# Mutating a minibinder against 2-amino-4-hydroxy-6-hydroxymethyldihydropteridine pyrophosphokinase

The target is 2-amino-4-hydroxy-6-hydroxymethyldihydropteridine pyrophosphokinase from Alphaproteobacteria.

Target sequence: MKYLFSLGSNLFDRISYLSQAVNKLAFLKELKISSVYETKALLLEGYNPEWDKDFLNLCLSGFSDLDPFRMLGVCKQIEADLGRDLATPRWSPRVIDIDILLADNYIINDNKINIPHPGMLEREFVLVPACEIEANLIHPITNKPLHYALKKLHLNQISKVKKTKLELING

Starting binder: MTEEEKKQREYFKQIIKHLTLKDMRKIYKLGKKTKGEKNPSELLPVKLENGNIIIFSLKNFRKFLKVLKEEKPDVDFEKLAKQ

Predicted starting complex, target first:
């Protein structure tokens, strides 16, 4: 089953957390990883002034025999594991967000999981990195390639997402 | 209606836009078959004519079926299900 993921980080050493998350997803076959992109936190819908830094985002794709519910479990475990060292008795920081965007042509609507990810077609910080690696992938609800959604989005808004020169850290 | 409920409803409308009559027949028949089911987290797979597979929880399926009937007022679902 082919998966497409969105990864995001806005706390502490963001590139280190992205790198660790990508390494934990390296079991995927035929892995494709986008460039790292940056979005100013104040430009994002639902801006929270308690956010530490601007967001770094990337997309990642690959193949696995895991079903989407088991894959969600893997994503949740990676999110829980990263930043554990920074946890205090009163709170645990969320240093990484991992969203499953697509899983082949499946449409899953459940309380725990929604695939395609409901917000992906309206989020530039998802579509830009996704289109770098998977522009021709078909969204199973619209039945159109992802680049169509990105083009449509850019007709309606000024671009807020910038490609960085940051490189992921191996190992 | 909450913002989450509004977003879910719009998501359902996008799915409904692309359903065929055969798809709608299949979905409506599934609703009748599962009317007595009690587990809201039970997963219900539906294979569409275009080959796409929709997996609903029973809870969300019932919400979806309600929206389907509202969005397709011209469809006689009882007649469609008997074909």

All structures and outcomes here are computed predictions, not experimental measurements.

## F56→Q

F56, in the binder's second strand, rests against target N109. Replacing it with glutamine brings a predicted gain in complex formation. Q56 keeps the contact and adds a hydrogen bond to N109, so an amide probably suits this polar neighbor better than a phenyl ring does. The variant becomes the baseline, the design on which further mutations are made and judged.

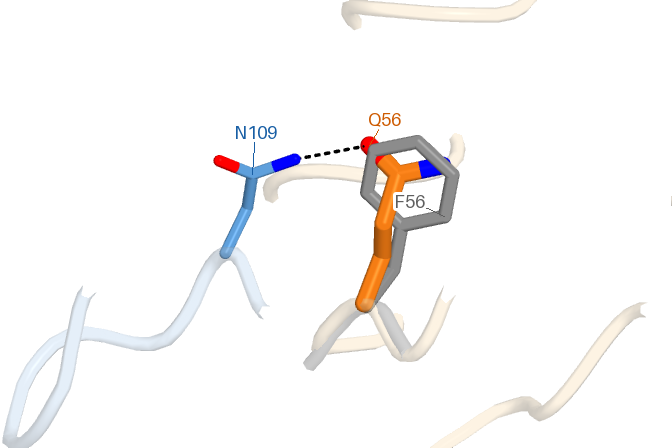
F56→Q beside target N109, with the old side chain gray, the new one orange and target residues blue. Dashes in these pictures mark polar contacts in a single prediction; only those that persist from model to model count as bonds in the text.

## N52→Q and S57→A

Both positions lie in the binder's second strand. N52 touches target P140 and hydrogen-bonds to its backbone and to N143, while S57 pairs backbone to backbone with target N109. Engineered into the baseline, the two mutations are predicted to loosen binding greatly. No reliable binding pose emerges. The longer glutamine may overshoot its partners, or the serine hydroxyl may matter, but the effects cannot be separated. Neither mutation is kept.

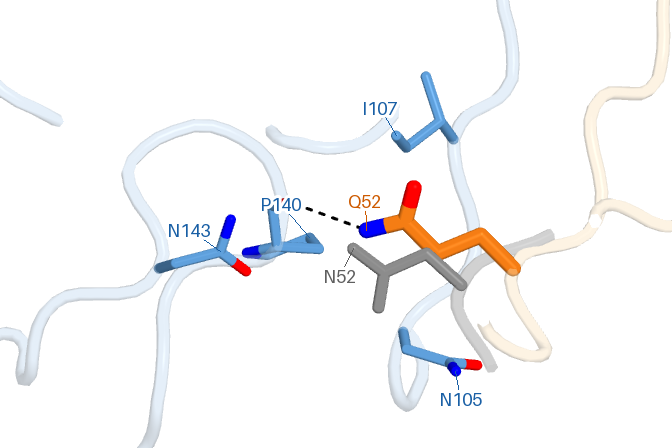
N52→Q with target N105, I107, P140 and N143.

## Q14→Y

Q14, in the binder's first helix, only grazes target I141. According to the prediction, tyrosine here makes the binder worse at holding the target. Y14 does settle against I141, so the contacts do not explain the loss. Q14 stays.

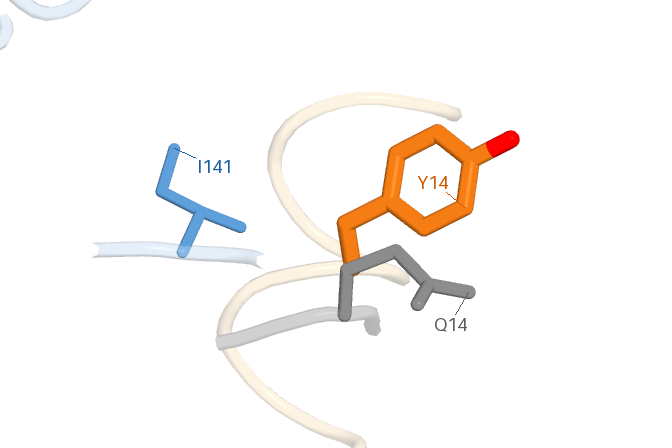
Q14→Y near target I141.

## I15→V

I15, also in the first helix, lies against target I107 and I141. Shortening it to valine makes little difference to predicted complex formation. V15 still reaches I141 but no longer I107, which suggests that the latter contact is dispensable. The baseline retains I15.

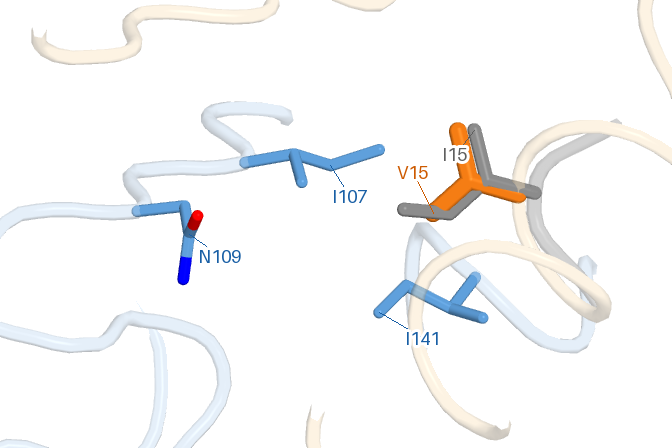
I15→V among target I107, N109 and I141.

## Q56→R

Binder Q56 touches and hydrogen-bonds to target N109. Introduced into the baseline, arginine is expected to weaken binding severely. The complex can no longer be modelled with confidence. Arginine can also donate hydrogen bonds, but its length and charge may fit poorly where both phenylalanine and glutamine are accommodated. Q56 remains.

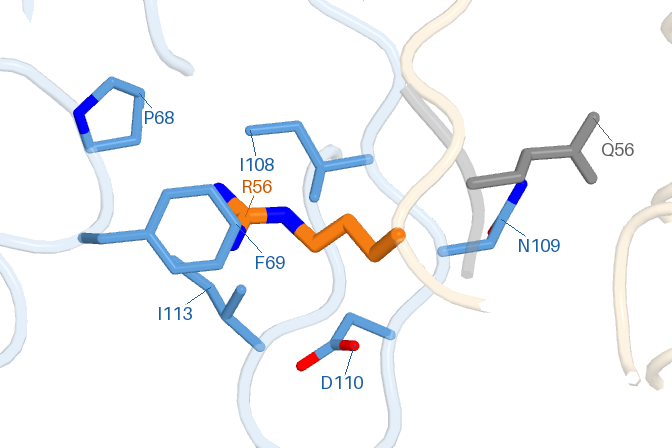
Q56→R laid onto the baseline pose, near target F69, I108, N109 and D110.

## I15→Y

This variant puts tyrosine in place of binder I15, which contacts target I107 and I141. The prediction is that the binder holds the target less well. Y15 touches I107 but loses I141, and the hydrogen bond from binder N52 to target N143 disappears. Since valine keeps I141 and is tolerated, the likely problem is a bulky ring disturbing the fit around that target loop. The mutation is dropped.

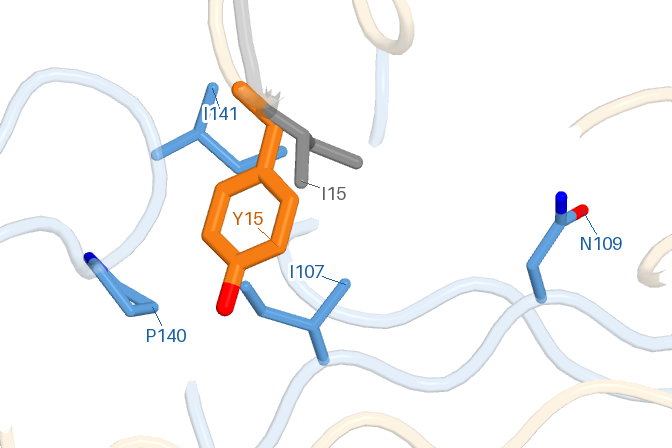
I15→Y with target I107, N109, P140 and I141.

## I54→L

I54, in the binder's second strand, leans on target I107. For complex formation, the computed consequence of leucine here is a gain. L54 has the same partner, so no new contact accounts for the result. Moving the branch point one carbon away from the backbone may simply give a closer hydrophobic fit. L54 joins the baseline.

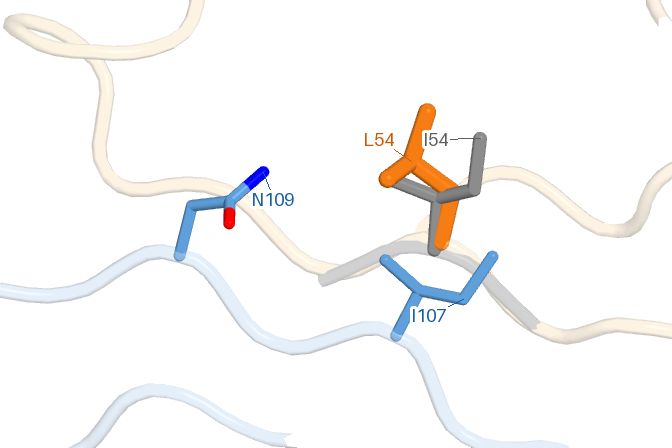
I54→L beside target I107 and N109.

## L43→I

L43, in the binder's first strand, sits against F69 in a target helix. Built into the baseline, isoleucine loosens predicted binding. I43 only brushes target F69 and D110, suggesting that leucine's shape is what reaches the ring. Leucine and isoleucine are isomers, but at neither 43 nor 54 do they behave interchangeably. L43 stays.

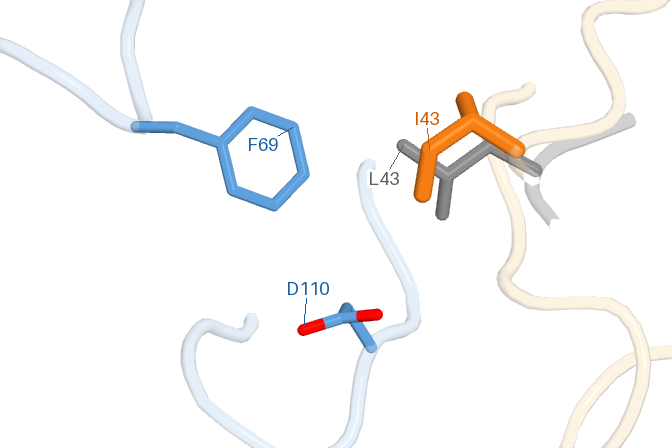
L43→I near target F69 and D110.

## F12→Y and Q14→K

In the binder's first helix, F12 contacts target N109 and Q14 lightly touches target I141. According to the prediction, these mutations together make the binder much worse at holding the target. There is no dependable pose to inspect. Burying a new hydroxyl or placing a charge beside I141 could each be costly, but neither can be singled out. Both mutations are discarded.

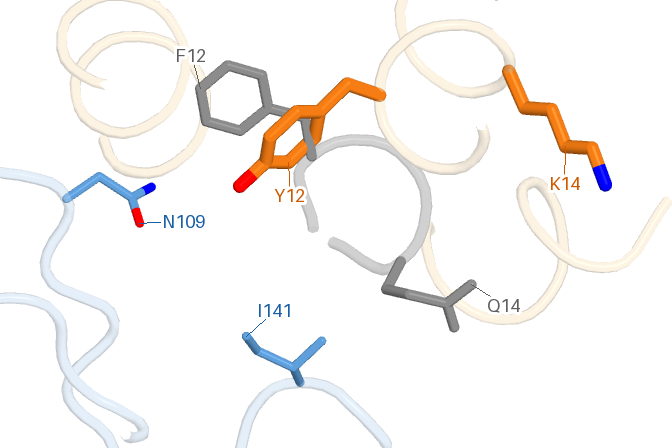
F12→Y and Q14→K laid onto the baseline pose, with target N109 and I141.

## G51→P and I53→L

In the binder's second strand, the backbone of G51 hydrogen-bonds to target N105. I53 pairs with the backbone of target N105 and I107 and rests against Y106. The predicted result of mutating both is a large loss in complex formation, with no trustworthy pose. Proline restricts the backbone and lacks an amide hydrogen, so it could disrupt strand pairing, although leucine may also contribute. The baseline is unchanged.

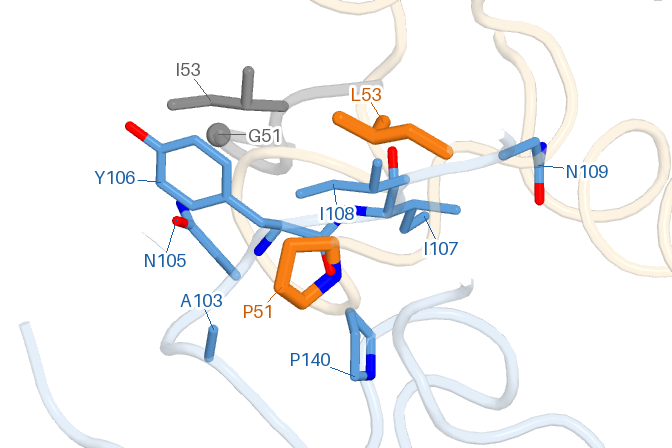
G51→P and I53→L laid onto the baseline pose, along target N105, Y106, I107 and I108.

## Y11→L

Y11, in the binder's first helix, hydrogen-bonds to the backbone of target I115 and P116 and touches P118 and I141. Placed in the baseline, leucine roughly preserves predicted binding. L11 retains only the I141 contact, and binder I15 loses touch with target I107. The tyrosine's hydrogen bonds apparently add little overall, perhaps because they merely replace bonds to water. Y11 is retained.

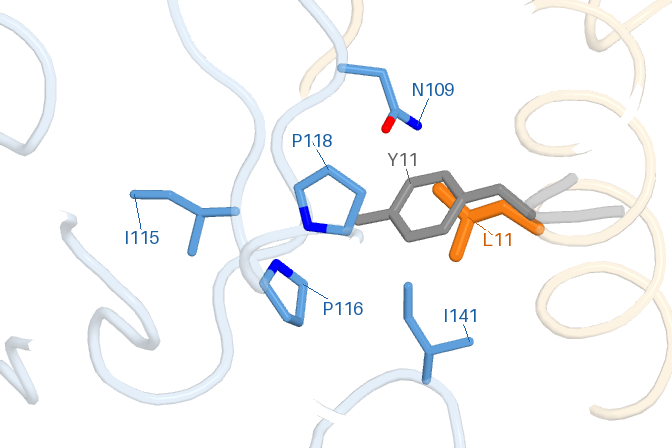
Y11→L with target I115, P116, P118 and I141.

## G51→A

This mutation adds a methyl group to binder G51, whose backbone bonds to target N105. The prediction has the binder holding the target far less well, and no credible pose is found. The position probably needs glycine's small size or its unusual backbone angles. Either need would also fit the result with proline. G51 stays.

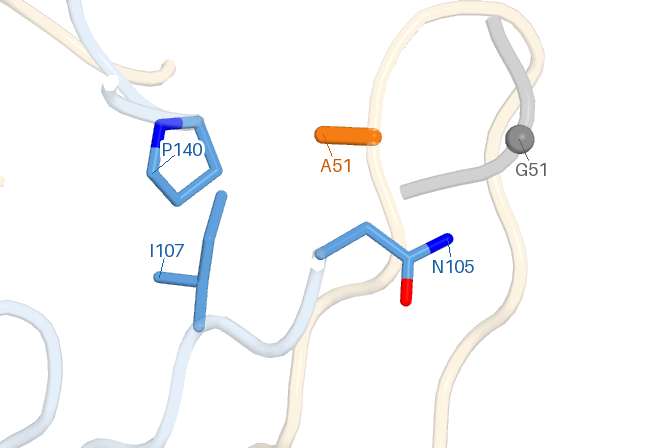
G51→A laid onto the baseline pose, near target N105, I107 and P140.

## Q14→F and S41→D

Binder Q14 has only marginal contact with target I141, and S41, in a binder loop, has no consistent target partner. Together, the mutations give a predicted gain in complex formation.

F14 nestles against target L121, H139, I141 and T142, while D41 forms no lasting contact. Elsewhere, binder Y11 gains contact with target N114, and binder S57 hydrogen-bonds to target D110. Binder H18 trades its hydrogen bond to the target I141 backbone for packing against that residue, and binder N60 loses its bond to the target N109 backbone.

The phenyl ring plausibly suits this largely nonpolar patch, where tyrosine's hydroxyl may have been unwelcome. However, neither mutation is tested alone, so the credit cannot be assigned. Both enter the baseline.

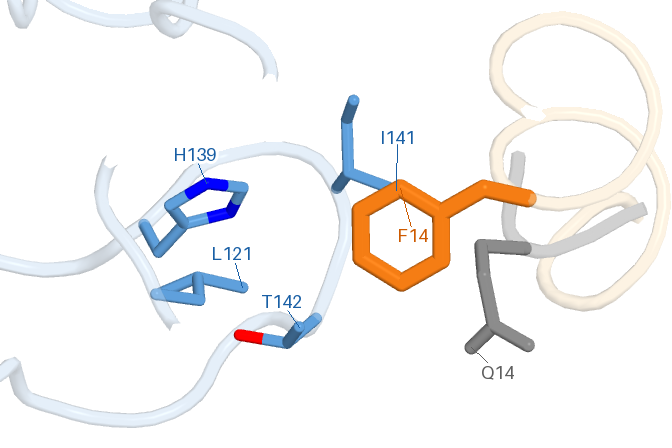
Q14→F among target L121, H139, I141 and T142.

## K35→E and P45→E

K35 lies in a binder loop and P45 in the first strand, and neither has a stable contact with the target. Engineered into the baseline, the two glutamates are predicted to tighten binding.

Neither makes a persistent target contact, but the interface shifts. Binder I55 gains contact with target I108, binder S57 rests against target D110 instead of hydrogen-bonding to it, and binder N60 regains its bond to the target N109 backbone. Binder Y11 loses its bond to target I115, and binder F14 loses touch with target H139. The benefit is probably indirect, perhaps through overall charge or a strand freed of proline. Both mutations are carried forward.

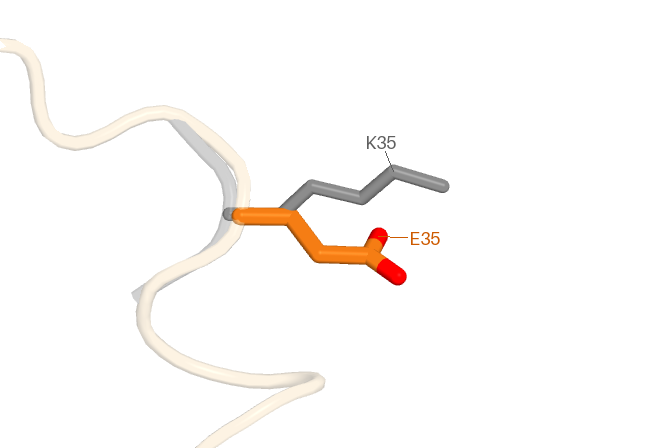
K35→E, with no target residue close enough to be drawn.

## D41→T

In the current baseline, the binder's loop residue D41 just brushes target N111. According to the prediction, threonine makes the binder worse at holding the target. T41 has no regular partner, and binder S57 loses its packing against target D110. Binder N60 loses its packing against target N109 and its bond to that backbone, though it forms another hydrogen bond to the residue. Aspartate may therefore help position this end of the interface. D41 is kept.

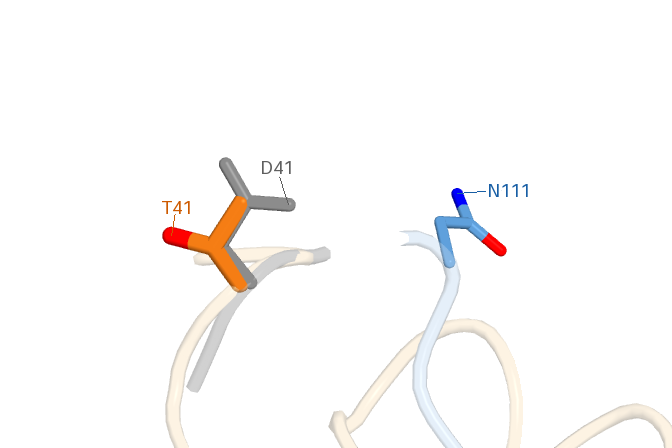
D41→T near target N111.

## The resulting design

The best design carries Q14→F, K35→E, S41→D, P45→E, I54→L and F56→Q. Its predicted binding is far better than that of the starting binder, and its interface is modelled with confidence.

Final binder: MTEEEKKQREYFKFIIKHLTLKDMRKIYKLGKKTEGEKNPDELLEVKLENGNILIQSLKNFRKFLKVLKEEKPDVDFEKLAKQ

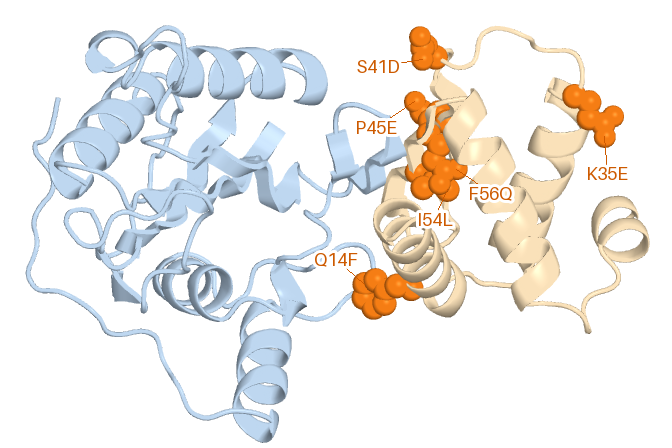
The final complex, with the target pale blue, the binder pale orange and side chains that differ from the start as orange spheres.

## What this target wants from a binder

The predictions favor a binder strand that pairs with the target backbone from N105 to N109, through binder I53, I55 and S57. Glycine is preferred at binder position 51, leucine at 54 against target I107, and a neutral amide at 56 facing target N109. Binder N52 bonds to target P140 and N143, but it is only mutated alongside S57, so its individual importance is uncertain.

Beside the strand, the models favor nonpolar side chains around target I141: isoleucine or valine at binder position 15 and, with D41 present, phenylalanine at 14. Position 11 accepts tyrosine or leucine. On the first strand, binder L43 is favored against target F69. Away from the main contacts, aspartate is preferred to threonine at 41, and glutamates at 35 and 45 help as a pair.

The predictions argue against alanine at binder position 51, arginine at 56, tyrosine at 14 or 15, and isoleucine at 43. They also strongly disfavor the combinations N52→Q with S57→A, F12→Y with Q14→K, and G51→P with I53→L.